# Substitutions in a minibinder against a DUF192 domain-containing protein

The surface covered by this binder spans a short helix rich in lysine, arginine and isoleucine, several strands carrying aromatic and aliphatic side chains, and the loops around them. It belongs to a DUF192 domain-containing protein from a viral metagenome. All structures and outcomes here were computed, and none was measured in an experiment.

Target sequence: MSTRTTTTTINITINKHVFKAKVVKNKREIIKGMMNATFDNSFDAMLFVKPNASDHLEQHFWMKNCIIPLDVIFIHMGKVTGIQHNCPPCYQKDCPMYTGFGDLVLEVAGGTCKSLRIRKGNNVIIETEAK

Starting minibinder, 77 residues: QSEEELSLEERYEELYELMLKFFKQLNELYGEEVDEDDEEFVRQFIVQALNPDTMDQMIEFFKALEESGSLGNFFFV

This is the structural model for those sequences.
């Protein structure tokens, strides 16, 4: 597959709320994540996808150079398997390392999961057809 | 794993090599190869997106992941 990507979004529904998620599959975009970024009308979530991810459930991340707090939602087999709530931006010398288990990772604005009552065990519906 | 302080240049070089290895593991998942654009991206990322204080933390974390065979399981958020 080409390393060049266009911005692709899909709808992801959790607890009756529909997120417009930017799909991140490119290695350079995976490294950047939400660094120096905010959500807007074009997408309000970011979905990290790796090929063959079903064999690699332990995921690690940090909040270095993020400018908004994030909820980090871990997904496996169509269910929320864990949430790191309201992870703060980090500009410090030492940034916390977070761990979660899932083969899909969905990031949304910090506080969203509490506000929408999204919790471990909720079903995740991922739209399989693009517009 | 790391027992001593490295100079800034030594830390840059070590992190650069760890990040290229991370890219190689991602490339294997995507069926791609590391190219000169990837190398340039890594250099720019270290210089512009990280700072010297963060290099030590990242080196230690990537070394631990490499030792356990899990280097490709890291996301930058």
């Amino acid at each position: 597959m080409s390393t060049r990507t266009t911005t692709t979004t899909i709808n992801i529904t959790i607890n009756k709320h529909v997120f417009k998620a930017k799909v991140v599959k490119n290695k350079r975009e995976i490294i950047k994540g939400m660094m120096n970024a905010t959500f807007d009308n074009s997408f309000d979530a970011m979905l990290f996808v790796k090929p063959n991810a079903s064999d690699h459930l332990e995921q690690h991340f940090w909040m270095k150079n993020c400018i908004i707090p994030l909820d980090v939602i871990f997904i496996h087999m169509g269910k929320v398997t864990g949430i790191q709530h309201n992870c703060p931006p980090c500009y410090q010398k030492d940034c916390p390392m977070y761990t979660g288990f899932g083969d899909l990772v969905l990031e949304v604005a910090g506080g969203t999961c509490k506000s929408l009552r999204i919790r471990k065990g909720n079903n995740v519906i991922i739209e399989t057809e693009a517009k | 794993q790391s027992e001593e302080e490295l100079s800034l240049e030594e830390r840059y070089e070590e992190l650069y090599e760890l990040m290229l290895k991370f890219f190689k593991q991602l490339n294997e998942l995507y069926g791609e190869e590391v190219d000169e654009d990837d190398e340039e991206f890594v250099r720019q990322f270290i210089v512009q997106a990280l700072n010297p204080d963060t290099m030590d933390q990242m080196i230690e974390f990537f070394k631990a992941l490499e030792e356990s065979g899990s280097l490709g399981n890291f996301f930058f958020v």

Each variant was made from the best design up to that point, called the current lead, and compared with it. All substitutions were in the binder.

## 1. Phenylalanine 75 to serine

The variant changing phenylalanine 75 to serine was predicted to bind on par with the current lead, the starting design. It traded an aromatic ring in the binder's C-terminal strand for a small polar group. Neither design could be placed reliably on the target, so the tie said little about the position, and serine was not kept.

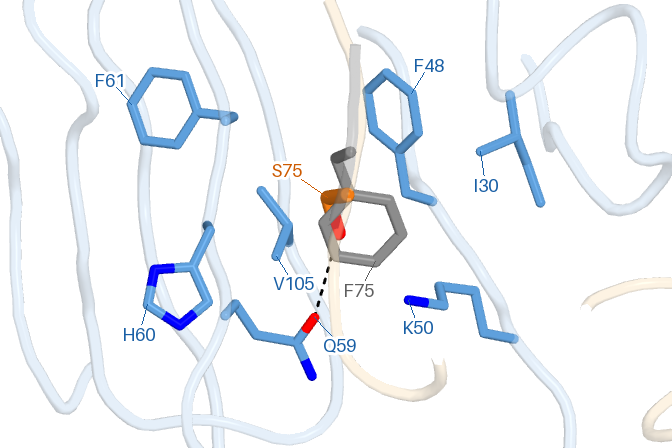
Phenylalanine 75 (old side chain, gray) to serine (new, orange), with target residues including Phe48, His60 and Phe61 in blue. Each close-up shows one of several predicted models, with close polar atoms joined by dashes; the text follows the consensus of the predictions, so the two can differ.

## 2. Leucine 29 to isoleucine

The predicted effect of leucine 29 to isoleucine on binding was neutral. This first-helix substitution moved a branch point while preserving size and hydrophobicity. The binding geometry remained uncertain, and leucine stayed.

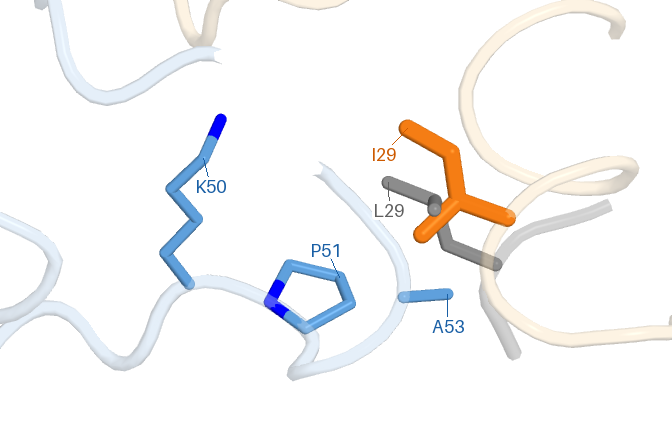
Leucine 29 to isoleucine, with target Lys50, Pro51 and Ala53.

## 3. Positions 23, 26 and 61

Applied to the current lead, phenylalanine 23 to arginine, leucine 26 to methionine and phenylalanine 61 to alanine disfavored modelled binding. The first and third helices each lost an aromatic ring, which may have cost hydrophobic packing. With no dependable contacts before or after, the cause stayed open, and the set was dropped.

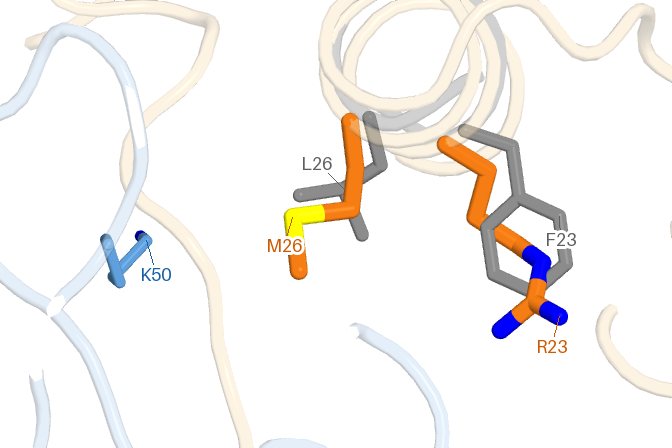
Phenylalanine 23 to arginine and leucine 26 to methionine, with target Lys50 and the old binder superimposed on the new pose.

## 4. Positions 30 and 41

With tyrosine 30 to phenylalanine and phenylalanine 41 to valine, the binder was expected to hold about as tightly as the current lead. One substitution removed a hydroxyl from the first helix, and the other shrank a side chain in the second. No clear binding mode emerged, and neither was retained.

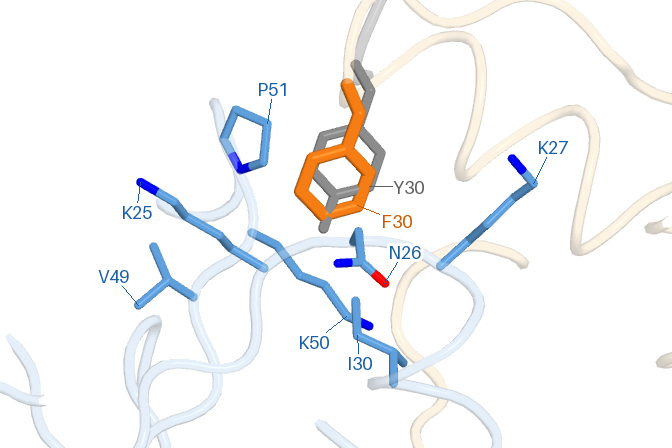
Tyrosine 30 to phenylalanine, with target residues including Ile30, Val49, Lys50 and Pro51.

## 5. Positions 27, 41 and 76

The combined effect of asparagine 27 to aspartate, phenylalanine 41 to tyrosine and phenylalanine 76 to glutamine was a predicted improvement. For the first time, the binder had a well-defined place on the target.

Binder Asp27 formed a salt bridge with target Lys27, and binder Tyr41 lay against target Arg28. Binder Gln76 made a main-chain hydrogen bond with the backbone of target Ile30 and nestled against target Ile31, Lys32 and Met35. It also hydrogen-bonded to target Trp62 and the backbone of target Lys64.

An acid suits this basic helix, and an amide offers hydrogen bonds that a phenyl ring cannot. Either could have helped, but no substitution was tested alone. All three were carried forward in the new lead.

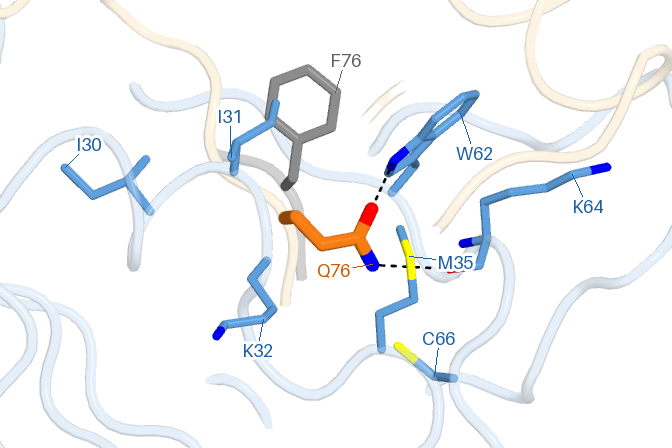
Phenylalanine 76 to glutamine, with target residues including Ile30, Met35, Trp62 and Lys64.

## 6. Positions 23, 58 and 61

Introducing phenylalanine 23 to histidine, methionine 58 to lysine and phenylalanine 61 to tyrosine strongly disfavored predicted binding. In the lead, binder Phe23 had covered target Lys27, Arg28 and Ile31, binder Met58 had touched target Ile31 and Trp62, and binder Phe61 had met target Met97. The variant could no longer be positioned with confidence and was discarded. Making all three more polar probably undermined hydrophobic packing.

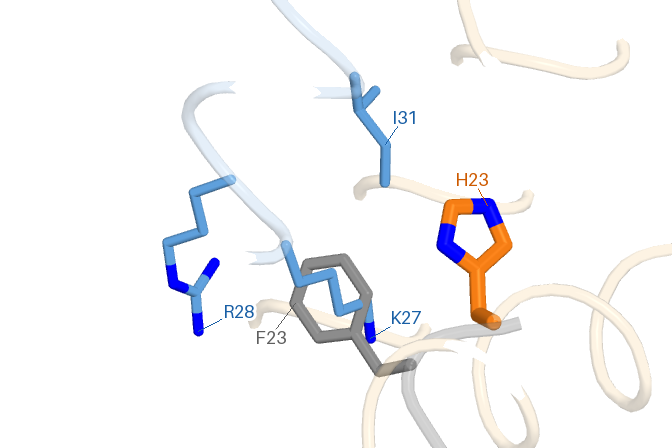
Phenylalanine 23 to histidine, with target Lys27, Arg28 and Ile31.

## 7. Positions 65 and 76

The variant carrying leucine 65 to isoleucine and glutamine 76 to histidine was modelled as a looser binder than the current lead. Binder Leu65 had rested on target His60, while binder Gln76 had linked the target's helix to its Trp62 and Lys64. Placement now became uncertain. Histidine may not reproduce glutamine's hydrogen-bond geometry, and beta-branched isoleucine may fit a helix less well. Neither was kept.

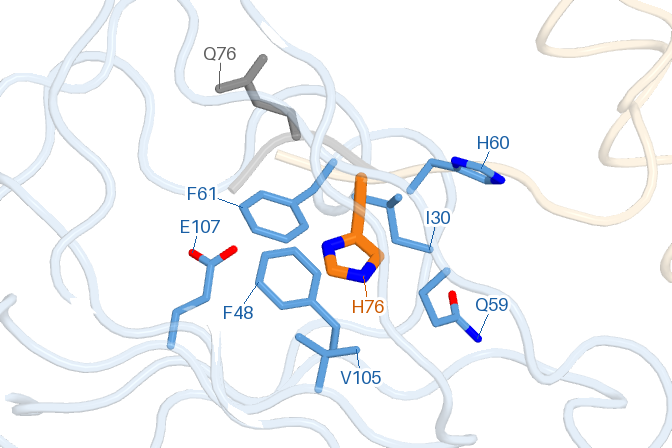
Glutamine 76 to histidine, with target residues including Ile30, His60 and Phe61.

## 8. Positions 27 and 37

The effect of aspartate 27 to tyrosine with aspartate 37 to glutamate was a large reduction in computed binding. Binder Asp27 had paired with target Lys27, whereas binder Asp37 had only grazed target Arg28. No reliable complex remained, and the pair was dropped. Losing the salt bridge seemed the likelier cause, since glutamate preserves charge, but the two were not separated.

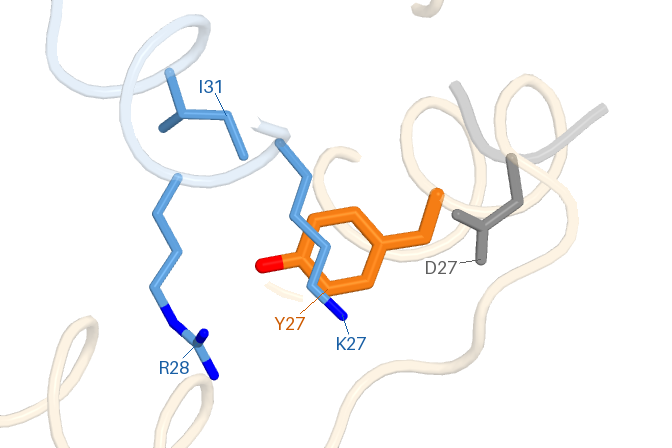
Aspartate 27 to tyrosine, with target Lys27, Arg28 and Ile31.

## 9. Positions 29 and 75

Applied together, leucine 29 to tryptophan and phenylalanine 75 to tryptophan were predicted to be binding-neutral. Binder Leu29 had brushed target Pro51, and its replacement reached target Lys50, Asn52 and His56. Binder Trp75 preserved the packing on target Phe48, Gln59 and Val105 and the backbone pairing with target His60. It added contacts with target Ile30 and Lys50 and a hydrogen bond to target Gln59, but stopped packing against target His60 and Phe61.

Elsewhere, binder Leu26 and Tyr30 gained contacts, while binder Val77 lost target Leu70. The gains brought no clear net benefit, and the lead stood.

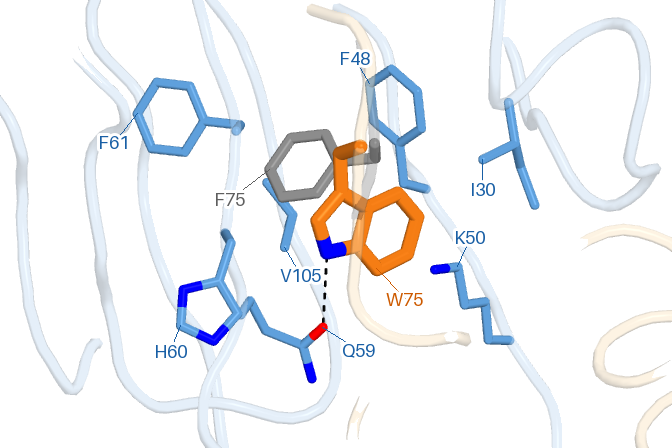
Phenylalanine 75 to tryptophan, with target residues including Phe48, Lys50, Gln59 and Val105.

## 10. Positions 22 and 75

With phenylalanine 22 to aspartate and phenylalanine 75 to leucine, expected binding was far looser than in the current lead. Binder Phe22 had sat on target Ile31, and binder Phe75 among target Phe48, Phe61 and Val105. The variant lacked a trustworthy orientation and was set aside. A charge beside isoleucine, a smaller side chain in the aromatic cluster, or both could have been responsible.

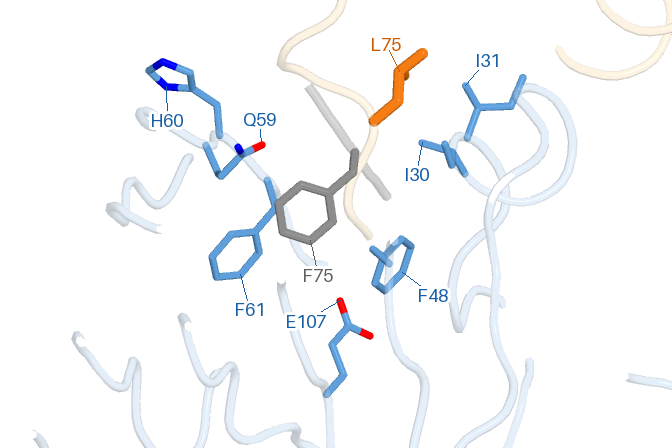
Phenylalanine 75 to leucine, with target residues including Ile30, Phe48 and Phe61.

## 11. Phenylalanine 74 to threonine

The effect of phenylalanine 74 to threonine, judged against the current lead, was a reduction in predicted binding. Binder Phe74 had spanned target Ile31 and Trp62 while its backbone hydrogen-bonded to target Lys50. Threonine left the complex poorly defined and was not adopted. Although it generally suits strands, it was presumably too small and polar to replace the ring.

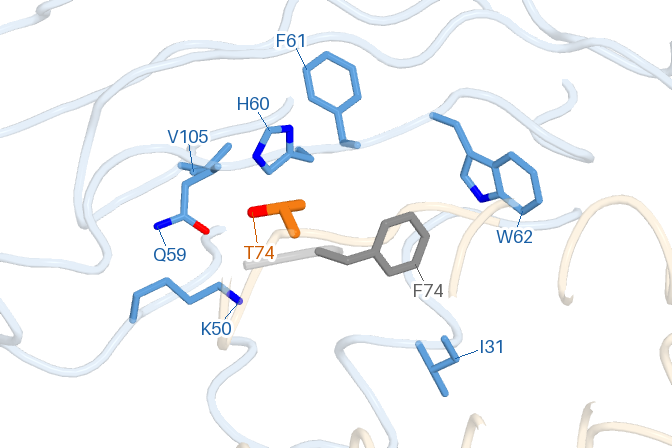
Phenylalanine 74 to threonine, with the variant overlaid on the earlier design's pose beside target Ile31, Lys50 and Trp62.

## 12. Methionine 55 to tryptophan

Applied to the current lead, methionine 55 to tryptophan favored modelled binding. Neither side chain at this third-helix position touched the target consistently, so direct contacts did not explain the gain. Elsewhere, binder Asn73 picked up target Glu58, and binder Val77 reached target Val72. The larger ring may have adjusted the binder's own packing. This variant became the lead.

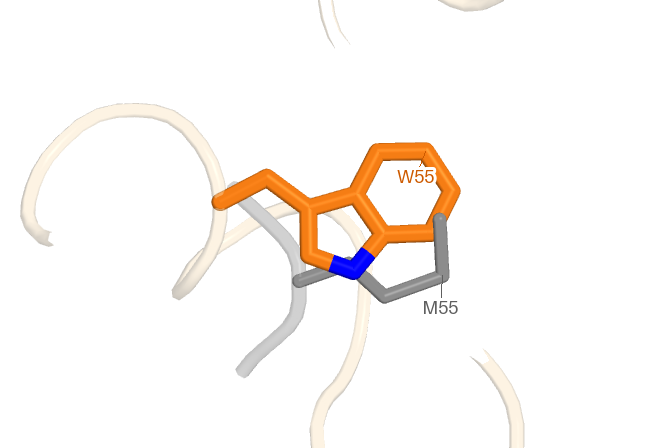
Methionine 55 to tryptophan, with no target residue near enough to show.

## 13. Alanine 49 to threonine

The variant changing alanine 49 to threonine came out level with the current lead in predicted binding. In the second helix, binder Ala49 had hydrogen-bonded through its backbone to target Asn65. Threonine only skimmed target Met35 and Asn65, and binder Tyr30 and Asn73 lost packing against target Val49 and Glu58, respectively. These shifts apparently mattered little, and alanine stayed.

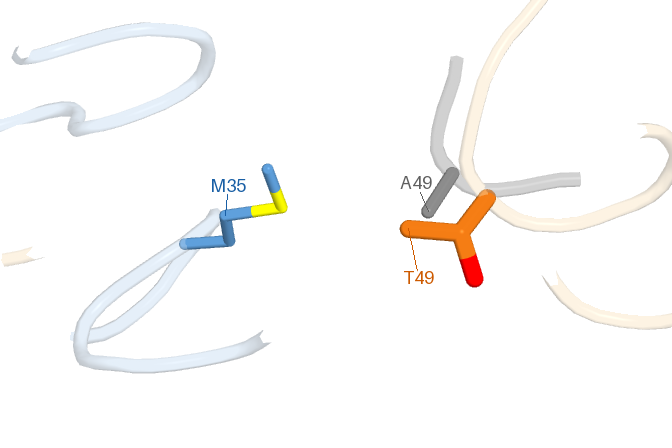
Alanine 49 to threonine, with target Met35.

## 14. Glutamate 33 to alanine

The computed effect of glutamate 33 to alanine was neutral. This binder loop residue had made only glancing contact with target Lys27, and alanine made no lasting contact. Merely having an acid near the basic helix seemed to contribute little. The lead was unchanged.

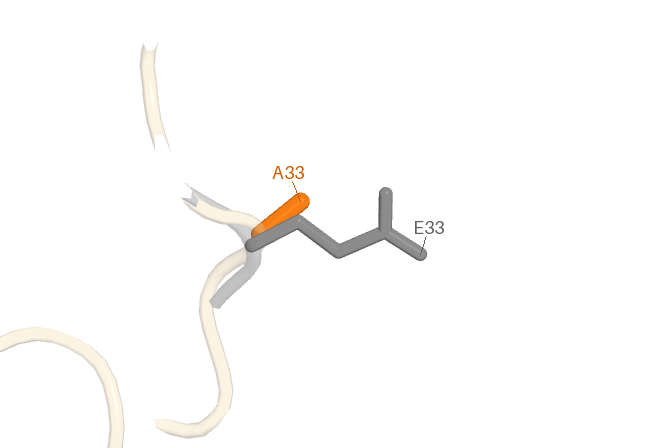
Glutamate 33 to alanine, with no target residue within drawing range.

## 15. Valine 77 to tyrosine

Introducing valine 77 to tyrosine strongly disfavored predicted binding. Val77, the binder's last residue, had paired its backbone with that of target Met34 and tucked among target Phe61, Met63, Leu70, Val72 and Glu107. With tyrosine, no convincing placement survived, and the variant was rejected. The pocket was probably too confined for a phenol ring.

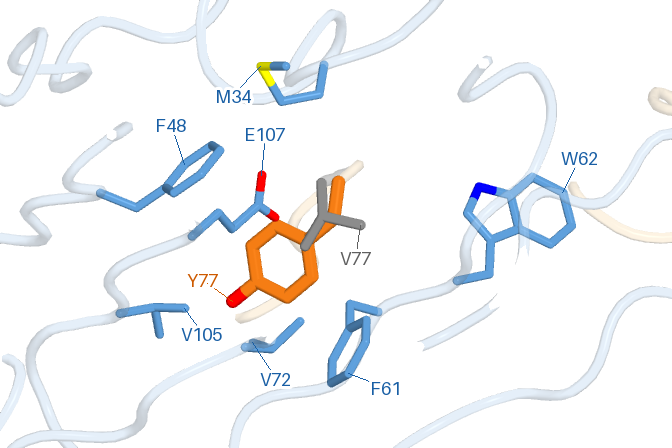
Valine 77 to tyrosine, with target residues including Met34, Phe61, Val72 and Glu107.

## 16. Glutamate 33 to aspartate

With glutamate 33 to aspartate, the binder was expected to match the current lead. The shorter acid grazed target Lys27 just as glutamate had, and was not carried forward. Together with the alanine result, this suggested a tolerant, peripheral position.

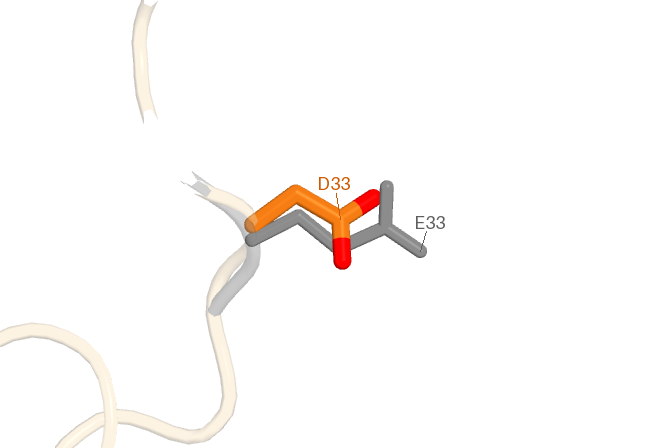
Glutamate 33 to aspartate, with no target residue close enough to appear.

## 17. Positions 38, 76 and 77

The joint effect of aspartate 38 to threonine, glutamine 76 to methionine and valine 77 to tyrosine was a large predicted reduction in binding. Binder Asp38 had formed salt bridges with target Lys27 and Arg28, Gln76 had hydrogen-bonded to target Trp62 and Lys64, and Val77 had occupied the pocket by target Phe61. The binding mode became uncertain, and the set was dropped. Tyr77 alone had already caused a large predicted loss, so the cost of the other two could not be judged.

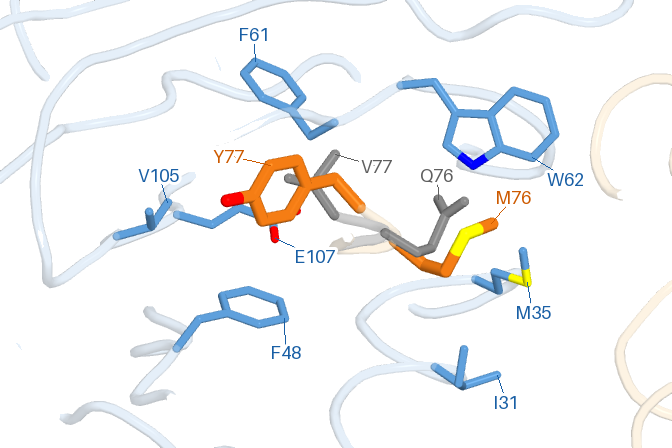
Valine 77 to tyrosine and glutamine 76 to methionine, with target residues including Met35, Phe61 and Trp62.

## 18. Positions 22 and 23

Applied to the current lead, phenylalanine 22 to tryptophan and phenylalanine 23 to aspartate heavily disfavored modelled binding. Both binder rings had contacted target Ile31, with Phe23 also lying along target Lys27 and Arg28. The variant had no dependable interface and was discarded. Despite the nearby positive charges, aspartate may have been a poor replacement for nonpolar packing, though tryptophan's bulk could also have interfered.

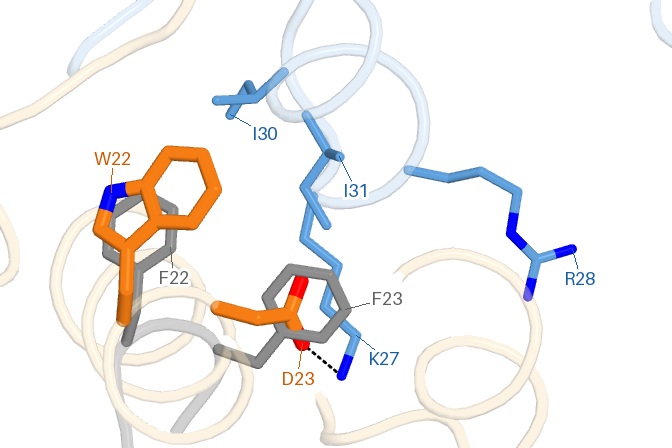
Phenylalanine 23 to aspartate and phenylalanine 22 to tryptophan, with target Lys27, Arg28, Ile30 and Ile31.

## 19. Positions 5 and 77

The variant with glutamate 5 to aspartate and valine 77 to alanine was predicted to bind far more tightly than the current lead. Binder position 5 made no persistent target contact in either form. Ala77 gave up valine's packing on target Met63, Leu70, Val72 and Glu107, kept target Phe61 and the backbone bond to target Met34, and added a backbone pairing with target Trp62.

Nearby, binder Asn73 gained a hydrogen bond to the backbone of target His56, and binder Phe75 reached target Phe74, although binder Tyr30 and Phe45 lost some packing. A smaller terminal side chain plausibly let the strand seat better, but alanine was not tested alone. Both substitutions were kept.

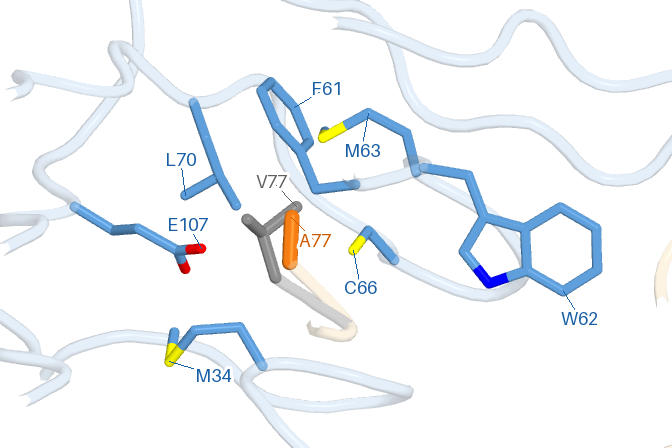
Valine 77 to alanine, with target residues including Met34, Phe61 and Trp62.

## The resulting design and the target's preferences

Variant 19 was the best overall, with a confidently modelled interface and far better predicted binding than the start. It carried the substituted residues Asp5, Asp27, Tyr41, Trp55, Gln76 and Ala77.

Final sequence: QSEEDLSLEERYEELYELMLKFFKQLDELYGEEVDEDDEEYVRQFIVQALNPDTWDQMIEFFKALEESGSLGNFFQA

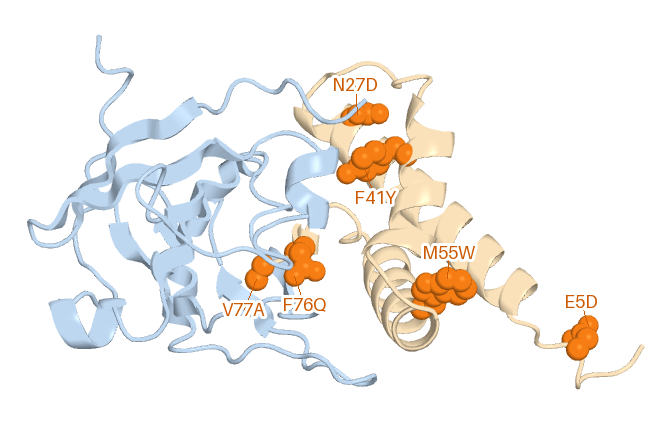
The whole final complex, with the target pale blue, the binder pale orange and side chains that differ from the start as orange spheres.

The predictions favored a binder C-terminal segment whose backbone hydrogen-bonded to target Ile30, Met34, His60 and Trp62. Along that binder segment, they preferred phenylalanine over threonine at 74, accepted phenylalanine or tryptophan at 75, and did best with glutamine at 76 and a small residue at 77.

Against the target's helix, they favored binder acids at 27, 35 and 38 to meet target Lys27 and Arg28, binder Tyr41 alongside, and binder phenylalanines at 22, 23 and 45 over target Ile31. Binder Met58 and Phe61 added nonpolar cover for target Trp62. These preferences rested on contacts and grouped substitutions, whereas binder Trp55 helped on its own without steady target contact.

The clearest thing to avoid, by these predictions, was a bulky ring at binder position 77. Designs also fared worse in combinations that removed binder Asp27 or Gln76, or put polar or charged side chains at 22, 23 or 58.